The starting design is a 66-residue minibinder with two helices, set against a plant O-methyltransferase dimerisation domain-containing protein.

Target: MDATGETQMTPTQVSDEEASLFAMQLASASVLPMVLKATIELDLLEIMAKAGPGAFVSPADLASQLPTKNPDAPVMLDRMLRLLASYSILTYSLRTLQDGKVERLYGLGPVCKFLTTNEDGVSIASLCLMNLDKS

Starting design: NNREKTISQLISQKEKLIKFLKIVEELESEVDEDSEEDKDEKEFLKYQKQTLKNAIKLLEEMISLF

Backbone model:
Amino acid sequence: MDATGETQMTPTQVSDEEASLFAMQLASASVLPMVLKATIELDLLEIMAKAGPGAFVSPADLASQLPTKNPDAPVMLDRMLRLLASYSILTYSLRTLQDGKVERLYGLGPVCKFLTTNEDGVSIASLCLMNLDKS
Amino acid sequence: NNREKTISQLISQKEKLIKFLKIVEELESEVDEDSEEDKDEKEFLKYQKQTLKNAIKLLEEMISLF
Repeated sequence: MDATGETQMTPTQVSDEEASLFAMQLASASVLPMVLKATIELDLLEIMAKAGPGAFVSPADLASQLPTKNPDAPVMLDRMLRLLASYSILTYSLRTLQDGKVERLYGLGPVCKFLTTNEDGVSIASLCLMNLDKS
Repeated sequence: NNREKTISQLISQKEKLIKFLKIVEELESEVDEDSEEDKDEKEFLKYQKQTLKNAIKLLEEMISLF
């Protein structure tokens, strides 16, 4: 009652809305860094860099270079990389296949030069990953 | 081994998101289905629930790639 609309938000169900927003923030805050960490640990950024400047690589091509035997790896990679592209960490290009289906090809965004420069693990990504470890 | 540490962290994060999903599901179950004034809250909780489910699935998939 004393905190009535002094902020720029005045919802009728503040506590439920606050809990739901908190859950969304935790999901968003935890997912992106973990996807980025996995992408770095799987060497996916290095694979894309080796494809050449401005290159776009398919999820299937990336999956073929991973140790996993999971046949769904291309679909799983597409979901991971699409998240990174939505934050402009990666870029993507669309390719229309002969059956009319659209495929995403992924390339490095501008920030990736700071994520792939560490040969000894010193990078912005490494500092971000340390924060995720609750350290 | 860095990959083993990463797998453990992915599993731990997945378990945390599962706990949050249960909280959102309980909040969703407490909303009156017949209330017109709660329709926006119901849709918001449904969106939050789906977002958490998608994040959990993504973590499971990432674990499987290692």

The binder's first helix runs along the target's Ser30, Met34, Lys37 and Glu41. The end of its second helix and its tail lay Leu58, Met62, Leu65 and Phe66 on a largely hydrophobic patch that includes the target's Val35, Leu42, Met76 and Met80, with a salt bridge to the target's Arg79 alongside. Every structure and every change in binding described here is computed, not measured. Each step mutates the binder and compares the result with the incumbent, the best design so far.

The first step changes Arg3 to Met and Met62 to Phe. Arg3 hydrogen-bonds to the backbone of the target's Glu41, while Met62 rests on the target's Met34, Val35 and Met80. The variant is a weaker predicted binder than the starting design and has no reliable pose. Methionine cannot make arginine's side-chain hydrogen bond, and a rigid ring may crowd position 62.

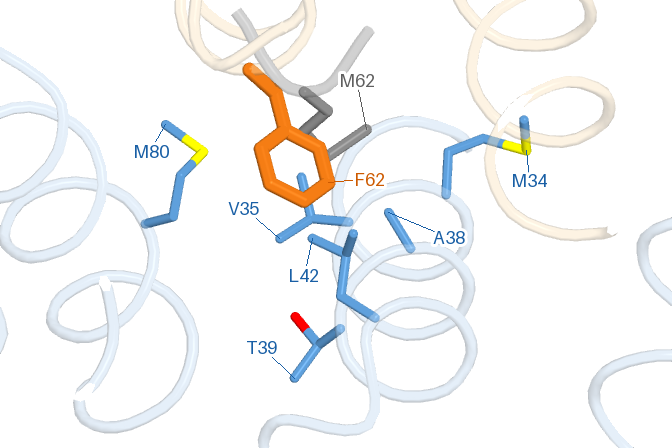
Met62 to Phe near the target's Met34, Val35 and Met80, with the old side chain gray, the new one orange and target residues blue. Each close-up shows one of several predicted models, with close polar atoms joined by dashes; some don't hold up in repeat predictions, and the text doesn't count them.

Next come Glu41 to Arg and Leu65 to Val. The binder's Glu41 has no steady partner, whereas Leu65 nestles among the target's Leu42, Ala73, Met76 and Leu77. The predicted verdict is a loss. The model cannot place this variant with confidence, but valine may be too short to fill leucine's pocket.

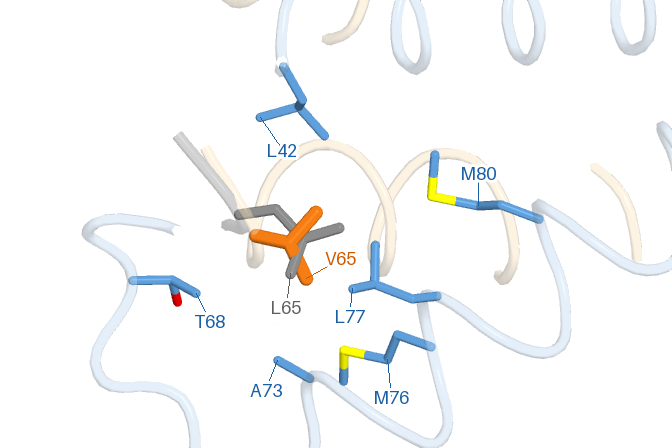
Leu65 to Val, with the target's Leu42, Ala73, Met76 and Leu77.

Leu17 to Ser is paired with Phe44 to Arg. Leu17 only grazes the target's Ala27 and Val31, and Phe44 lies against its Leu21. With both in place, predicted binding stays about level, and the incumbent stands. The pose is uncertain, so this only hints that neither hydrophobic residue contributes much at this stage.

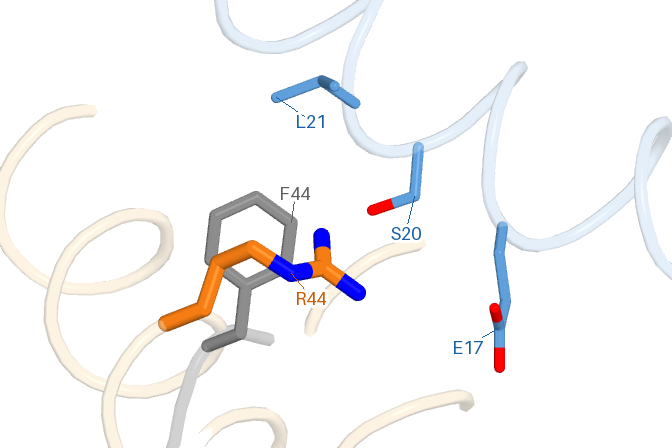
Phe44 to Arg, with the target's Glu17, Ser20 and Leu21.

The fourth step takes Thr6 to Asn and Tyr47 to Leu. Thr6 sits against the target's Lys37 and Glu41, and Tyr47 makes no lasting contact. The predicted call is reduced binding. No dependable pose emerges, though losing threonine's methyl group could loosen the packing.

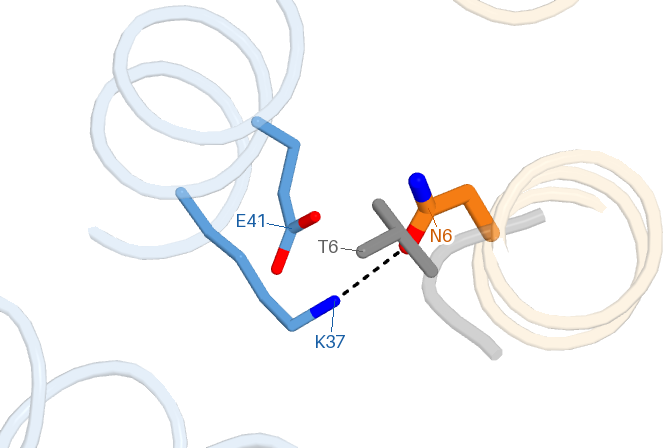
Thr6 to Asn, with the target's Lys37 and Glu41.

Three mutations follow: Leu10 to Phe, Glu61 to Arg and Phe66 to Ile. On the target, Leu10 touches Met34, Glu61 leans on Met76 and forms the salt bridge with Arg79, and Phe66 covers Ala38, Glu41 and Leu42. The variant is expected to fall short of the incumbent. Its placement is unresolved, but swapping a salt bridge for two facing arginines is a plausible cost.

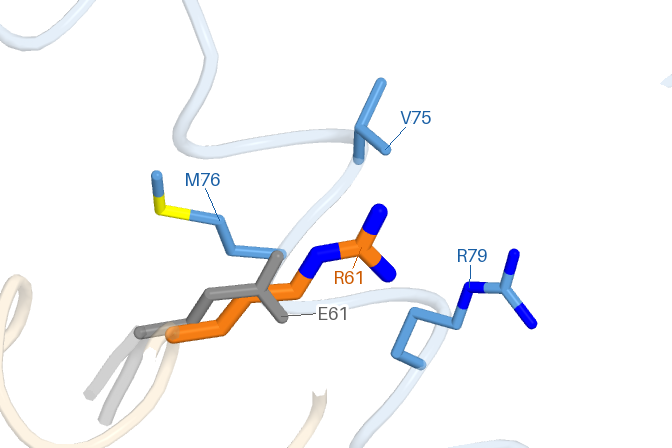
Glu61 to Arg, with the target's Val75, Met76 and Arg79.

The sixth step changes Phe44 to Glu and Glu61 to Asp, altering the residues that meet the target's Leu21 and Arg79. The predicted consequence is strengthened binding, and this becomes the incumbent. Glu44 hardly reaches Leu21, while Asp61 keeps both the Met76 contact and the salt bridge. The binder's Thr6 and Gln48 gain hydrogen bonds to the target's Glu41 and Ser20, although the binder's own Glu41 now lies near the target's like-charged Glu17. The shorter acid may help the helix settle, but the two mutations cannot be credited separately.

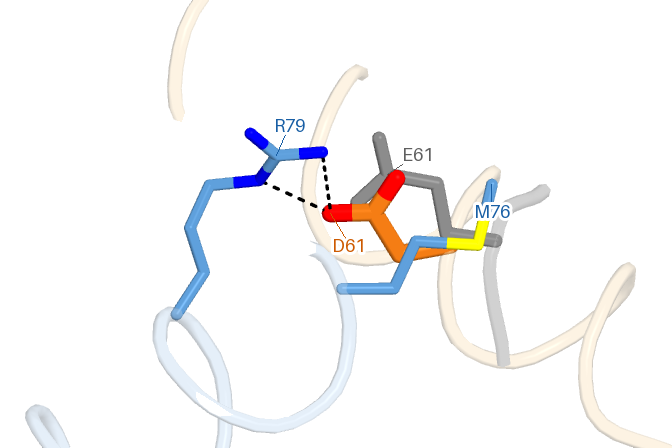
Glu61 to Asp, with the target's Met76 and Arg79.

Lys5 to Arg now accompanies Leu10 to Phe. Lys5 has no steady partner, and Leu10 contacts the target's Met34. The variant is a stronger predicted binder and takes over as incumbent. Arg5 also lacks a partner, but Phe10 reaches the target's Ala38 as well as Met34. That extra coverage may help in this setting, even though the binder's Leu65 loses touch with the target's Met80.

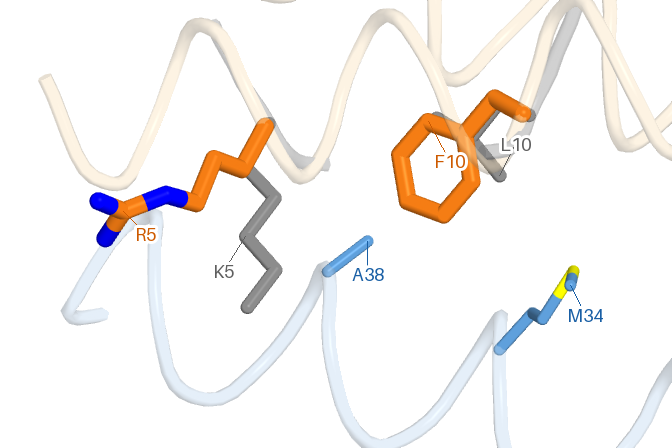
Leu10 to Phe and Lys5 to Arg, with the target's Met34 and Ala38.

The eighth step combines Glu44 to Asp, Leu45 to Met and Met62 to Glu. Glu44 brushes the target's Leu21, Leu45 has no stable contact, and Met62 sits among the target's Met34, Val35, Ala38 and Met80. The computed verdict is a loss. Neither Asp44 nor Met45 engages the target, while Glu62 gives up Met34 and hydrogen-bonds to the backbone of Val35. That bond probably cannot repay the cost of burying an acid among nonpolar groups.

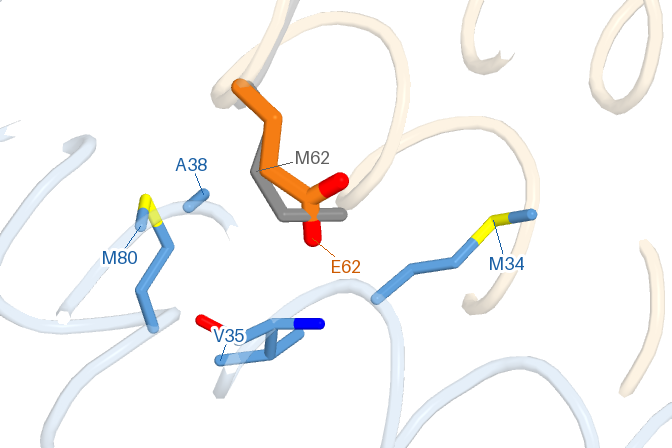
Met62 to Glu, with the target's Met34, Val35, Ala38 and Met80.

Then come Gln13 to Leu, Leu52 to Glu and Ala55 to Asn. Gln13 hydrogen-bonds to the target's Ser30 and touches its Met34, Leu52 has no regular partner, and Ala55 just reaches the target's Val31. With these in place, predicted binding rises, and all three are kept. Leu13 packs against Ser30 and Val31, Asn55 also meets Val31, and Glu52 hydrogen-bonds to the target's Ser28. Both helices now close around Val31, which may outweigh the lost glutamine bond.

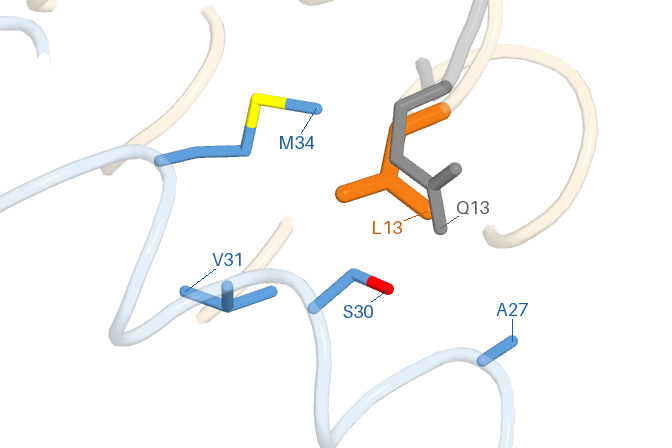
Gln13 to Leu, with the target's Ala27, Ser30, Val31 and Met34.

The tenth step brings Leu27 to Met, Glu41 to Arg and Thr51 to Leu. The binder's Leu27 touches the target's Glu17, its Glu41 sits close to that same acid, and Thr51 has no steady contact. The predicted call is enhanced binding, giving a new incumbent. Met27 extends to the target's Leu21, Arg41 forms a salt bridge with Glu17, and Leu51 stays unengaged. Turning repulsion into attraction is a likely contributor. Arg41 also appeared in the second step's losing pair, but alongside Val65 and before position 41 had approached Glu17.

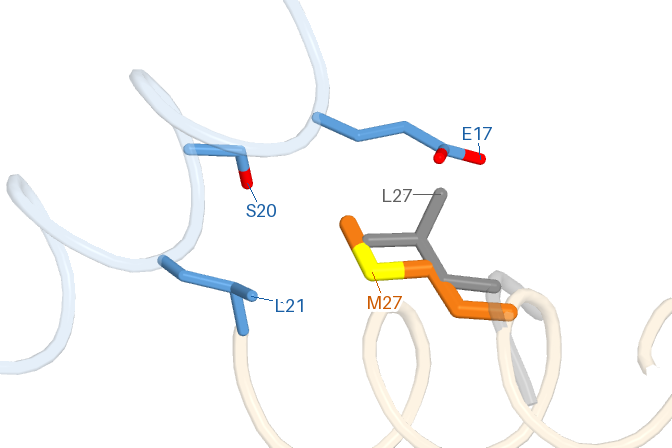
Leu27 to Met, with the target's Glu17, Ser20 and Leu21.

Next are Lys57 to Glu, Asp61 to Asn and Leu65 to Ile. Lys57 lies against the target's like-charged Arg79, Asp61 pairs with that arginine, and Leu65 touches the target's Ala73, Met76 and Leu77. The variant is expected to fall far short of the incumbent. Glu57 finds no partner, Asn61 retains Met76 but loses the salt bridge, and Ile65 no longer reaches Ala73. Even these conservative-looking swaps at 61 and 65 remove a charge and alter a shape that the patch seems to need.

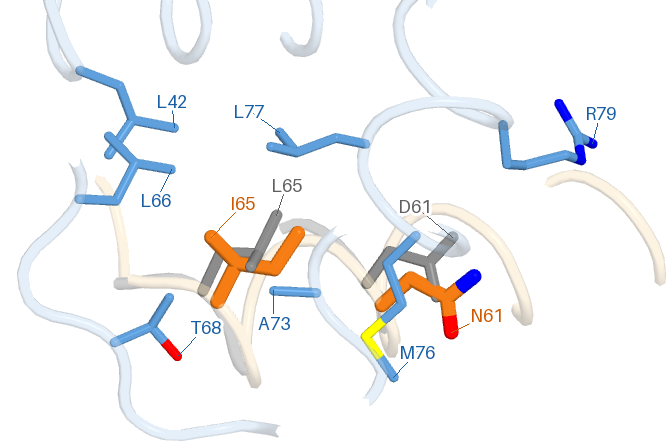
Leu65 to Ile and Asp61 to Asn, with the target's Ala73, Met76, Leu77 and Arg79.

The twelfth step changes Ser64 to Val and Phe66 to Leu. Ser64 touches the target's Met76, and Phe66 spans its Ala38, Glu41 and Leu42. The predicted consequence is weakened binding. Val64 still meets Met76, but Leu66 holds only Leu42, and the binder's Leu13 and Leu17 lose contacts farther away. Valine, a poorer fit for helices than leucine or alanine, may disturb the helix end and shift the binder.

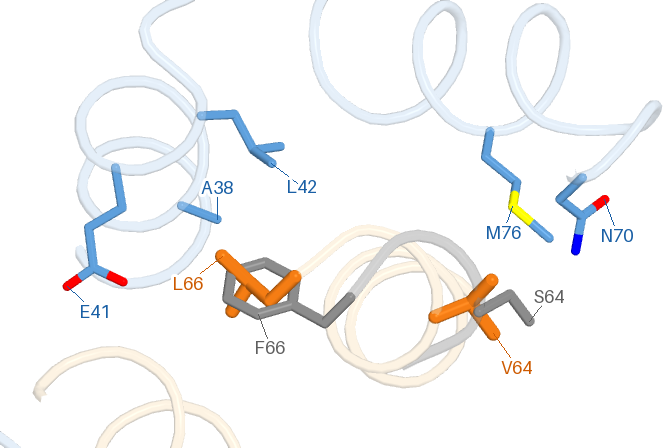
Phe66 to Leu and Ser64 to Val, with the target's Ala38, Glu41, Leu42 and Met76.

Phe66 to Leu is tried again, now with Phe10 to Leu. Both rings touch the target's Ala38, with Phe10 also on its Met34 and Phe66 on its Glu41 and Leu42. The variant is a stronger predicted binder and becomes the incumbent. Leu10 keeps Met34, Leu66 holds Ala38 and Leu42, and the binder's Ser64 gains a hydrogen bond to the target's Asn70. Two leucines may fit here more comfortably than two rings. Phe10 belonged to an earlier gain, so a residue's value appears to depend on its surroundings.

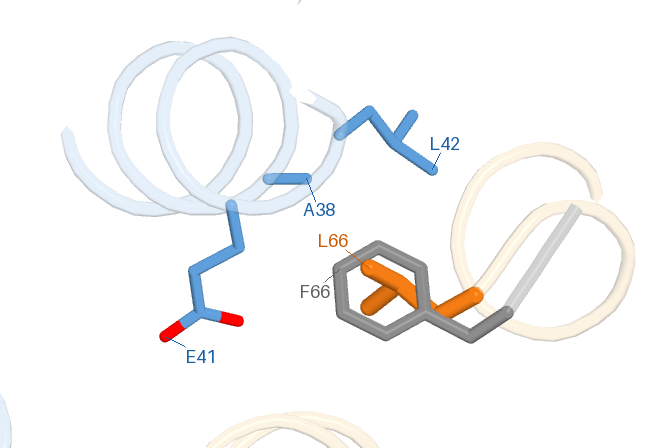
Phe66 to Leu, with the target's Ala38, Glu41 and Leu42.

The fourteenth step takes Phe20 to Leu and Leu66 to Phe. Phe20 rests on the target's Ala23 and Met24, and Leu66 on its Ala38 and Leu42. The predicted verdict is a large loss. Leu20 keeps the same partners and Phe66 regains the target's Glu41, but the Ser64 hydrogen bond disappears, as does Met62's contact with Ala38. Leucine may cover less surface at position 20, though the contacts do not account for so large a drop.

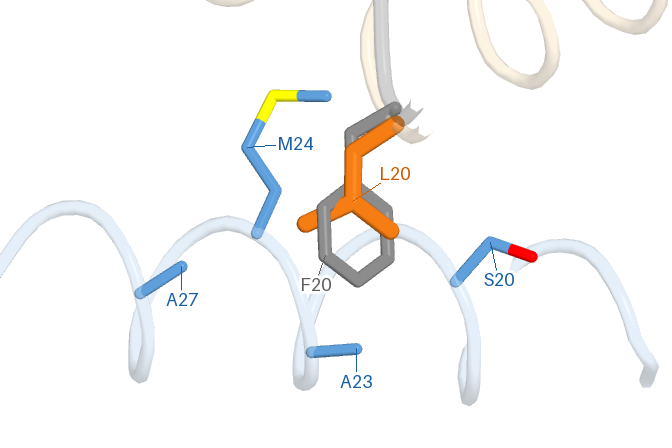
Phe20 to Leu, with the target's Ser20, Ala23, Met24 and Ala27.

Arg3 to Asp comes with Gln48 to Trp. Arg3 bonds to the backbone of the target's Glu41, and Gln48 touches the target's Met24. With this pair in place, predicted binding falls. Trp48 adds the target's Gln25, but Asp3 trades the hydrogen bond for a negative charge beside Glu41, and the binder's Leu66 slips off Ala38. The charge clash probably costs more than the larger ring offers.

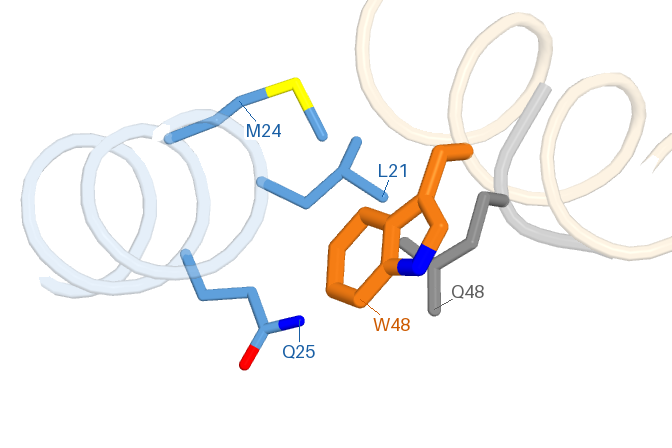
Gln48 to Trp, with the target's Leu21, Met24 and Gln25.

The sixteenth step changes Glu30 to Val and Lys57 to Pro. Both old residues face like charges on the target, Glu30 near Glu17 and Lys57 against Arg79. The predicted call is reduced binding. Neither replacement makes a steady contact, and the binder's Met27 and Phe20 lose packing. Proline lacks the backbone hydrogen that a helix needs, so distortion may cancel any benefit from removing the repulsions.

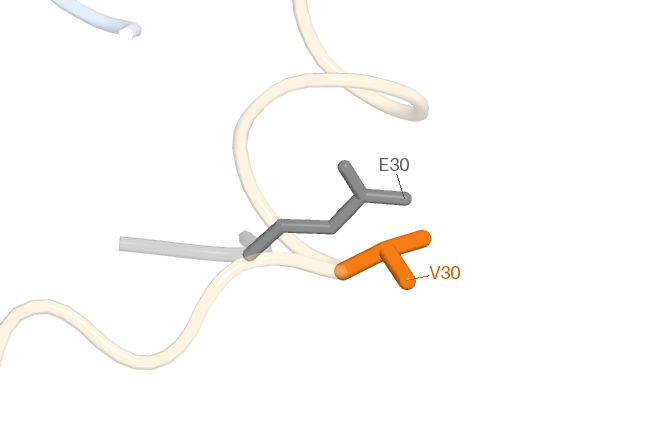
Glu30 to Val, with the old binder laid onto the new pose and no target residue near enough to draw.

Lys57 to Gln is then paired with Met62 to Ala. Lys57 still lies against the target's Arg79, and Met62 contacts its Met34, Val35, Ala38 and Met80. The variant is expected to surpass the incumbent, and replaces it. Gln57 packs against Arg79 without repelling it, while Ala62 touches only Met80. Around them, the binder's Leu58, Leu59 and Asp61 gain contacts with the target's Leu83, Val31 and Met80, respectively. A small side chain may let the helix sit closer, though the charge removal could matter as much.

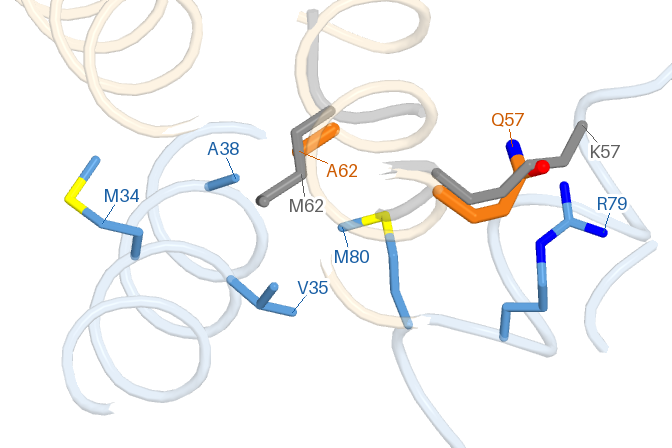
Met62 to Ala and Lys57 to Gln, with the target's Met34, Val35, Ala38, Arg79 and Met80.

The eighteenth step takes Arg41 to Ile and Asp61 to Phe. These residues form salt bridges with the target's Glu17 and Arg79, and Asp61 also touches its Met76 and Met80. The predicted consequence is greatly weakened binding. Ile41 scarcely reaches Glu17, while Phe61 spreads over the target's Ala73, Met76, Leu77 and Met80. Both bridges vanish, along with one between the binder's Arg5 and the target's Asp133. Added hydrophobic contact apparently cannot replace these charge pairs.

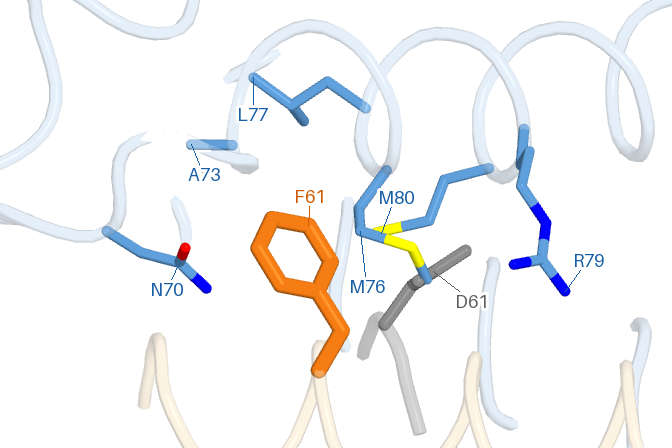
Asp61 to Phe, with the target's Ala73, Met76, Leu77, Arg79 and Met80.

The best design is therefore the one from the seventeenth step, which has a confidently modelled interface and is predicted to bind far better than the start. It carries Arg5, Leu13, Met27, Arg41, Glu44, Leu51, Glu52, Asn55, Gln57, Asp61, Ala62 and Leu66, with position 10 back at leucine.

Final design: NNRERTISQLISLKEKLIKFLKIVEEMESEVDEDSEEDKDRKEELKYQKQLEKNNIQLLEDAISLL

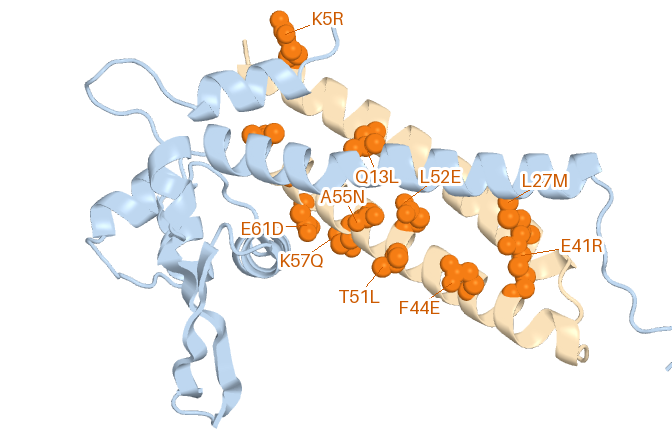
The final complex, with the target pale blue, the binder pale orange and side chains that differ from the start as orange spheres.

Against this target, the predictions favor a well-fitted hydrophobic center bordered by complementary charges, though every mutation was tested in company and individual roles remain inferences. Binder leucines at 58, 65 and 66 cover the patch running from the target's Leu42 to its Met76 and Met80, with a small alanine at 62 between them. Leu10, Leu13, Phe20 and Met27 follow the target helices from Met34 through Val31 and Met24 to Leu21.

At the edges, the predictions favor an acid at binder position 61, with a neutral glutamine at 57, facing the target's Arg79. They also favor arginine at 41 for the target's Glu17, and Arg3 and Thr6 for hydrogen bonds to the target's Glu41. They weigh against losing the acid at 61, putting an acid at 3, placing a ring or charge at 62, using valine or isoleucine at 65, and breaking the second helix with proline.